Interviewer: The target is the DUF6318 domain-containing protein of Oryzihumus leptocrescens: MPAAARAHTPAGAEAFARYFFAQFNASLQQAKPDLLGGLASDACKSCQAFIDTAVEYRTNGQHYSGEPFTVATVGAIDQQGNDETRVLVSGVQHPGAVVDASGKIVQQTKYQKGQFSVHLKWINGAWVAEELKVVK

The starting nanobody, numbered sequentially, is: QVQLVESGGGLVQPGGSLRLSCAASGSTSGIIKMGWYRQAPGEQRESVASMVIVILFIYADSVKGRFTISRDNAKNTVALQMNSLKPEDTAVYYCHARVSSGGYIENYWGQGTQVTVSS

Structure prediction before any mutation:
């Protein structure tokens, strides 16, 4: 985790949000759900959905070819004291493929713009994702 | 408990289009994935299109470019737009929802809607 993402500041929360999506991409590209599991609380149902997708890839011997989601902008938009921050993230899902162990394409994804609010809490000296919400 | 109700199936000629709709009701706050599966007679149920928290839109290779999964404005409704339909798309189409509740994963299915593509 980059040092910037460990800062107990709004800028640190923004850096953490960028890191979270880098780990989301890596978890699907490598079929490694553990890359994401340490960044989210058990309460984050949307985080669990992403983790479950990586688990499915691992179970089926599959992985994502290419970059699932590219972050364009991040910005802290709301704070409740020093320990809670919402970060607005915008980006794109690229057209891509899920491939099996032989390299055969088994699923495909389409281009999609995405914008969402990442609810972060500072717990035990680190940022943790509590919720992701779609912002339209 | 989540209840799923499909609508929009029917008989259509090859090359035609249909739009399936799935309405979710009940305890929907925990839904983490929604999608469509289909099952033709004598075949296993297969995934057609799914939507993981509106970031990952995932399609079977056989339907890419022809089918589009989307969320309606009510956010508890998921639609499947099916264009350029072929006889091999004939199947019962099931809405599916995956729900995370208290560390447990539950799967819910609709009763299915028949899609028949024949000349």
């Amino acid at each position: 985790m980059p040092a910037a993402a460990r800062a107990h500041t709004p800028a640190g929360a923004e850096a953490f949000a960028r890191y979270f999506f880098a780990q989301f991409n890596a978890s699907l590209q490598q079929a490694k759900p553990d890359l994401l599991g340490g960044l989210a609380s058990d309460a984050c149902k949307s985080c669990q959905a992403f983790i479950d997708t990586a688990v499915e890839y691992r179970t089926n011997g599959q992985h994502y070819s290419g970059e699932p989601f590219t972050v364009a902008t991040v910005g802290a938009i709301d704070q409740q004291g020093n320990d809670e921050t919402r970060v607005l993230v915008s980006g794109v899902q690229h057209p891509g493929a899920v491939v099996d162990a032989s390299g055969k394409i088994v699923q495909q994804t389409k281009y999609q713009k995405g914008q969402f609010s990442v609810h972060l809490k500072w717990i035990n000296g680190a940022w943790v994702a509590e919720e992701l919400k779609v912002v339209k | 408990q989540v209840q799923l109700v499909e609508s929009g199936g029917g008989l259509v000629q090859p090359g035609g289009s249909l739009r399936l709709s799935c309405a979710a009701s009940g305890s929907t706050s925990g839904i983490i994935k929604m999608g469509w599966y289909r099952q033709a007679p004598g075949e296993q149920r297969e995934s057609v299109a799914s939507m993981v928290i509106v970031i990952l839109f995932i399609y079977a290779d056989s339907v890419k470019g022809r089918f589009t999964i989307s969320r309606d404005n009510a956010k508890n409704t998921v639609a499947l737009q099916m264009n350029s339909l072929k006889p091999e798309d004939t199947a019962v189409y099931y809405c599916h929802a995956r729900v995370s509740s208290g560390g447990y994963i539950e799967n819910y299915w609709g009763q299915g809607t028949q899609v028949t593509v024949s000349s």

Designer: Every structure and binding outcome here is a model's prediction, with nothing measured.

Interviewer: What is the expected outcome of the first candidate, S100Y in CDR3?

Designer: Probably much stronger binding. Serine only grazes target K45, whereas tyrosine lies against target Q48 and hydrogen-bonds to the D42 backbone, so its reach likely helps. Nearby, binder S29 gains a backbone hydrogen bond to target K45, though CDR2 loses some contacts. This becomes the template, the design we build on.

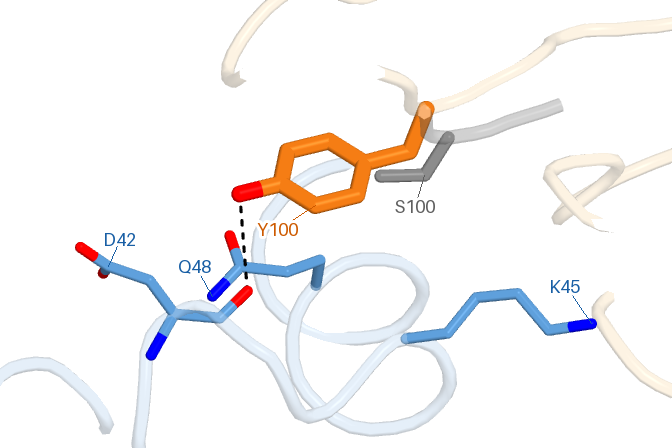
S100Y beside target D42, K45 and Q48, with the old side chain gray, the new orange and the target blue. Only one of the repeated predictions is pictured each time, with dashes for its possible hydrogen bonds; the text follows the consensus of the predictions, so the two can differ.

Interviewer: Do S29N and G30K in CDR1, with I105V in CDR3, leave binding unchanged?

Designer: No, predicted binding goes down. The CDR1 substitutions add no contacts, the shorter valine nearly loses target D52, and binder Y100 loses its hydrogen bond. Blame can't be assigned to any one change.

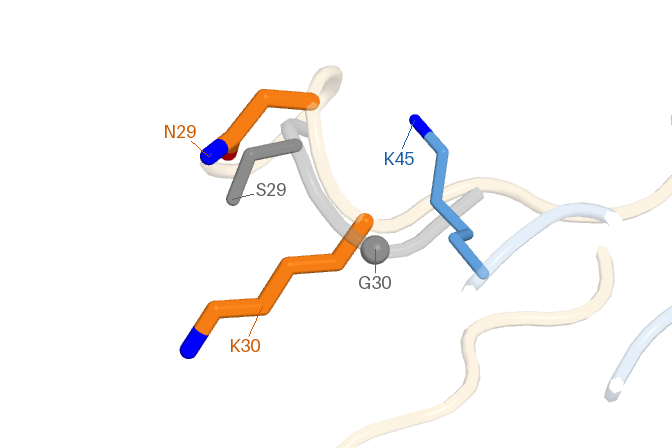
S29N and G30K beside target K45.

Interviewer: Can I32V in CDR1 be regarded as beneficial?

Designer: No, it is predicted to be highly detrimental. Isoleucine touches the target's helical K45, A49 and D52, while valine misses D52. The hydrogen bonds from binder S29 and Y100 also go, suggesting that one methyl group helps seat both loops.

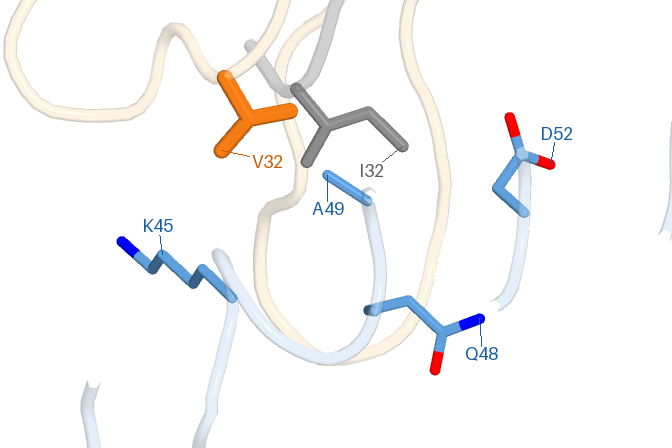
I32V among target K45, Q48, A49 and D52.

Interviewer: Give me a call on I32Y with V54L and I55L in CDR2: keep, cut, or indifferent?

Designer: Cut; modelled binding worsens sharply. Tyrosine trades target A49 and D52 for S46. Binder L54 retains target V134, while L55 trades F50 and V134 for F69 and a backbone bond to Q93. The nanobody shifts, breaking its K33 salt bridge to target E56, perhaps because the new shapes fit poorly together.

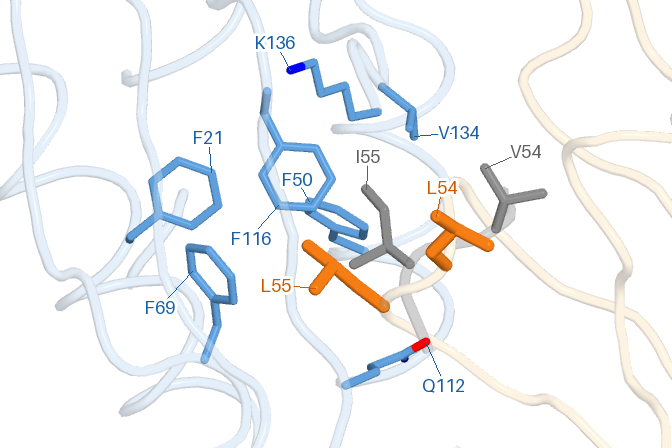
I55L and V54L near target F50, F69, F116 and V134.

Interviewer: What is your best estimate for I55H?

Designer: It greatly weakens binding, by this estimate. Isoleucine nestles among target F50, F116 and V134; with histidine, no reliable binding arrangement emerges. A polar ring presumably suits that greasy pocket poorly.

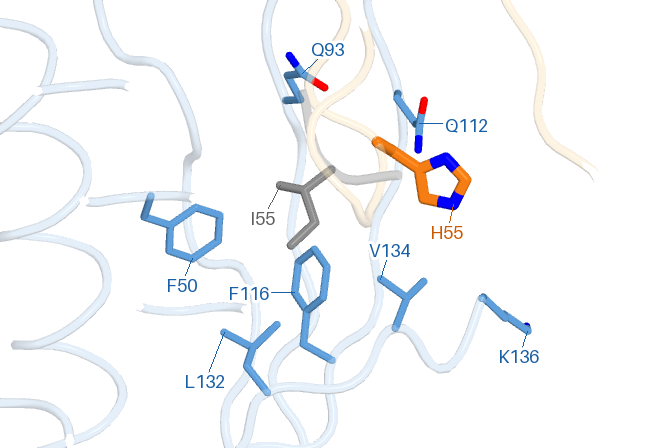
I55H overlaid on the template's pose, near target F50, F116 and V134.

Interviewer: If S29D and I55R were adopted, would they be worth keeping?

Designer: No, predicted binding declines steeply, and the nanobody cannot be placed with confidence. Burying arginine's charge in that pocket is a plausible cause, but aspartate also alters a residue bonded to target K45.

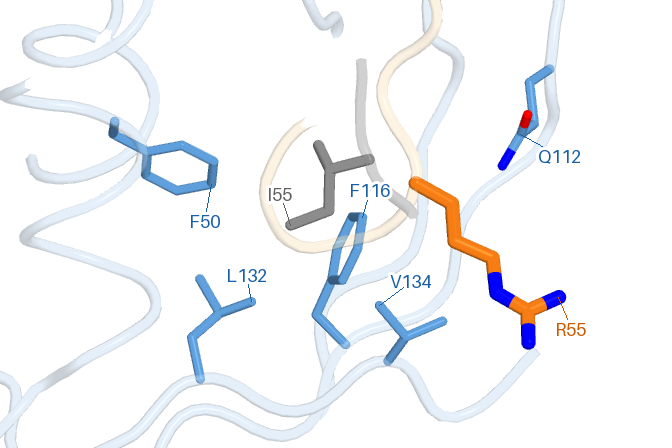
I55R overlaid on the template's pose, near target F50, F116 and V134.

Interviewer: What do you expect from I55M with R98K in CDR3?

Designer: Probably improved binding. Flexible, nonpolar methionine gives up target V134 but touches F24 and F69 as well as F50 and F116. Lysine keeps arginine's salt bridge to target D52 and adds one to E56. Binder F57 also gains a backbone bond with target K110. Either substitution could be responsible, and both enter the template.

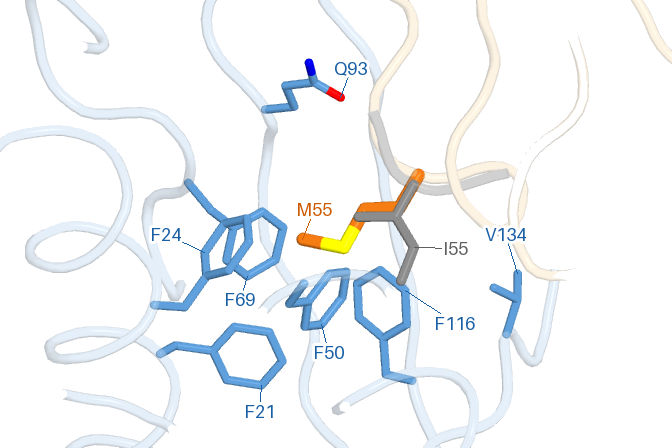
I55M among target F24, F50, F69 and F116.

Interviewer: Does Y100H leave binding unchanged?

Designer: No, computed binding drops. Histidine retains target Q48 but loses K45 and the D42 hydrogen bond, probably because it is too short.

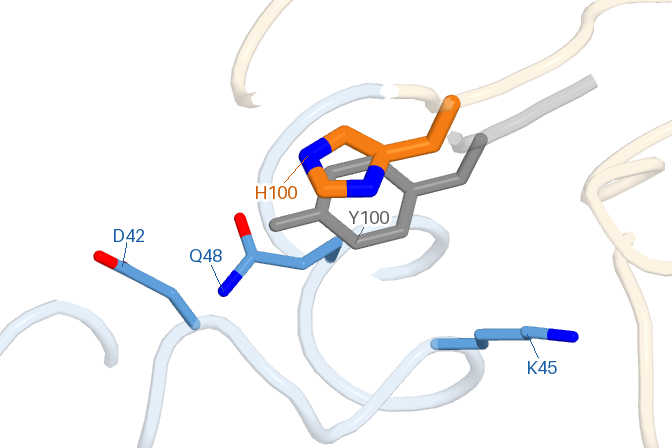
Y100H beside target D42, K45 and Q48.

Interviewer: Are V54L and V99T, in CDR2 and CDR3, beneficial together?

Designer: No, they are predicted to be detrimental. Neither valine has a lasting target contact; leucine only brushes target Q112 and V134, and threonine adds nothing. Binder F57 and D61 lose some packing, but the contacts don't clearly explain the decline.

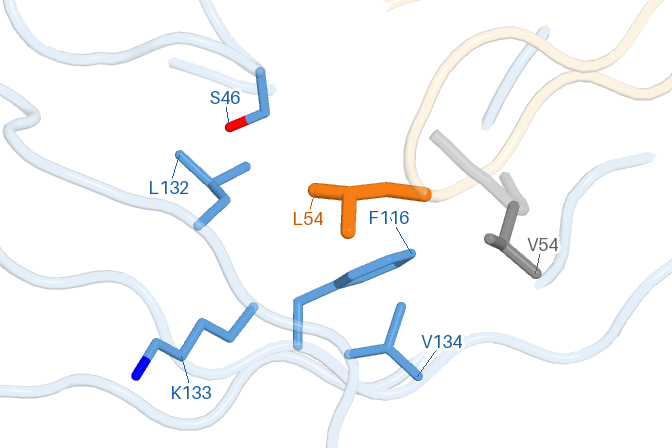
V54L near target S46, F116, L132, K133 and V134.

Interviewer: Keep, cut, or indifferent on I105Y?

Designer: Cut; modelled binding worsens. Tyrosine preserves isoleucine's contact with target D52 and adds a hydrogen bond to the Q48 backbone, so the contacts leave this loss unexplained.

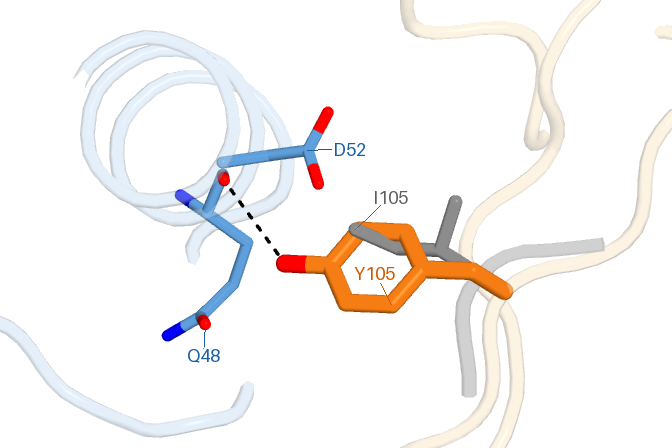
I105Y beside target Q48 and D52.

Interviewer: Would you estimate that L56K in CDR2, with K98M, strengthens, weakens or preserves binding?

Designer: Weakens it greatly, by this estimate, leaving no dependable model of the complex. Lysine puts a charge where leucine meets target F24 and Q93, and methionine cannot form the salt bridges to target D52 and E56. Either could be costly.

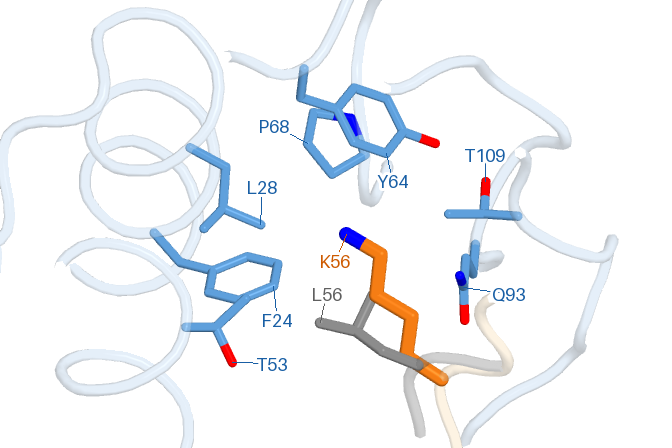
L56K overlaid on the template's pose, near target F24, L28 and Q93.

Interviewer: Would L56D with F57T be worth adopting?

Designer: No, predicted binding falls steeply, with no trustworthy placement. Aspartate would bring a charge beside target F24, and threonine removes the ring resting on target K110 and Q112. Lost nonpolar contact is a likely reason, though the two effects can't be separated.

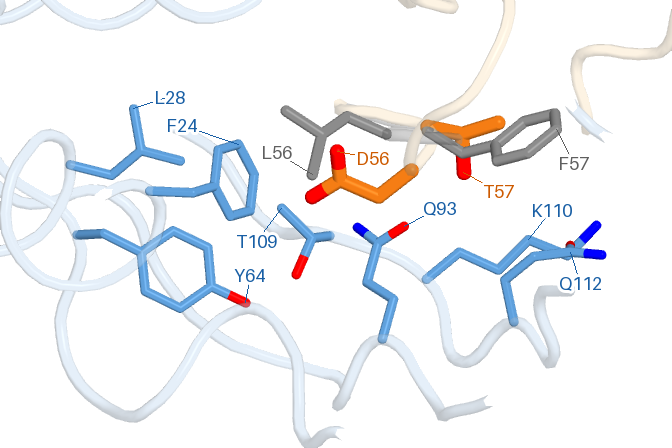
L56D and F57T overlaid on the template's pose, near target F24, K110 and Q112.

Interviewer: What is the expected outcome of I53R, V54L and Y59I, all in CDR2?

Designer: Probably improved binding. Arginine trades target A49 for K45 and hydrogen-bonds to S46. Leucine, where valine had no steady partner, now meets target S46, F116, L132, K133 and V134. Isoleucine keeps the backbone bond with target Q108 and adds packing there. V54L was also in candidates that fared worse, so its value may depend on its neighbors. All three join the template.

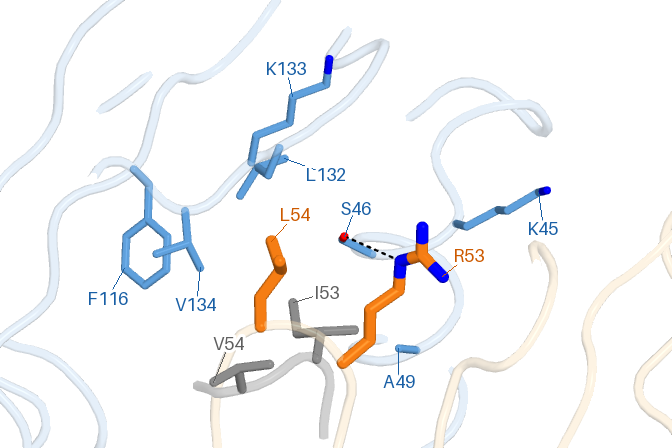
I53R and V54L near target K45, S46, F116, L132 and V134.

Interviewer: Do K98R and Y100Q leave binding unchanged?

Designer: No, predicted binding goes down. Arginine keeps both salt bridges, while glutamine retains target Q48 but loses the D42 hydrogen bond. That echoes Y100H, although this pair doesn't isolate the cause.

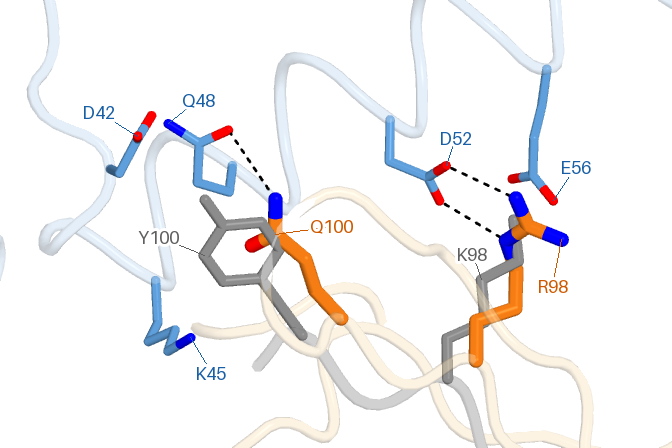
Y100Q and K98R near target D42, Q48, D52 and E56.

Interviewer: Can M55Y be regarded as beneficial?

Designer: No, it is predicted to be severely detrimental, and no convincing complex forms. Methionine fits among target F24, F50, F69 and F116, where a rigid, hydroxyl-bearing ring may be too bulky or too polar.

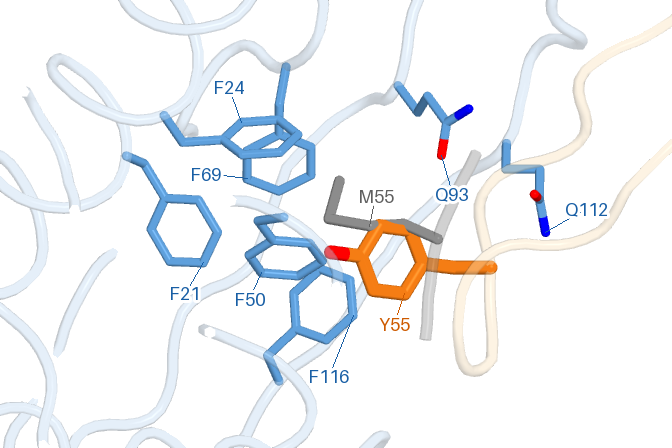
M55Y overlaid on the template's pose, among target F24, F50, F69 and F116.

Interviewer: Which design comes out best?

Designer: The one carrying I53R, V54L, I55M, Y59I, R98K and S100Y, with a confidently modelled interface and far better predicted binding than the start: QVQLVESGGGLVQPGGSLRLSCAASGSTSGIIKMGWYRQAPGEQRESVASMVRLMLFIIADSVKGRFTISRDNAKNTVALQMNSLKPEDTAVYYCHAKVYSGGYIENYWGQGTQVTVSS

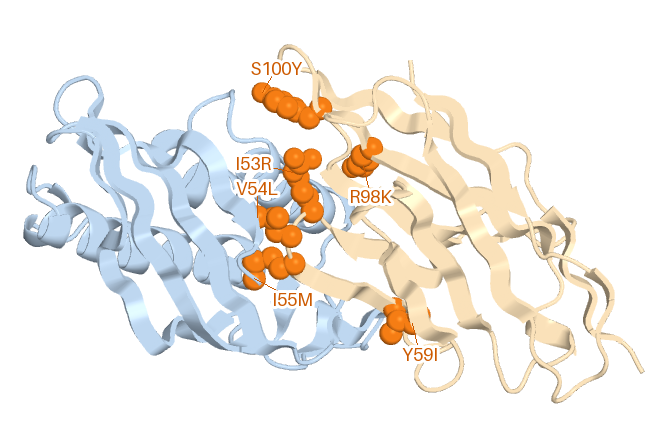
The final complex, with the target pale blue, the binder pale orange and the changed side chains as orange spheres.

Interviewer: So what does this target want from a binder?

Designer: The predictions favor nonpolar CDR2 side chains: methionine at 55 in the target's phenylalanine pocket, leucine at 56 against F24, and phenylalanine at 57 against K110 and Q112. Binder residues 57 and 59 also pair their backbones with target K110 and Q108, and R53, L54 and I59 are favored as a set.

Along the target's helix, the predictions favor isoleucine at binder positions 32 and 105, lysines at 33 and 98 facing the acidic D52 and E56 patch, and tyrosine at 100 reaching the D42 backbone. They argue against polar rings at 55, shorter side chains at 32 or 100 and, on evidence from paired substitutions, charges at 55 or 56 or a neutral residue at 98.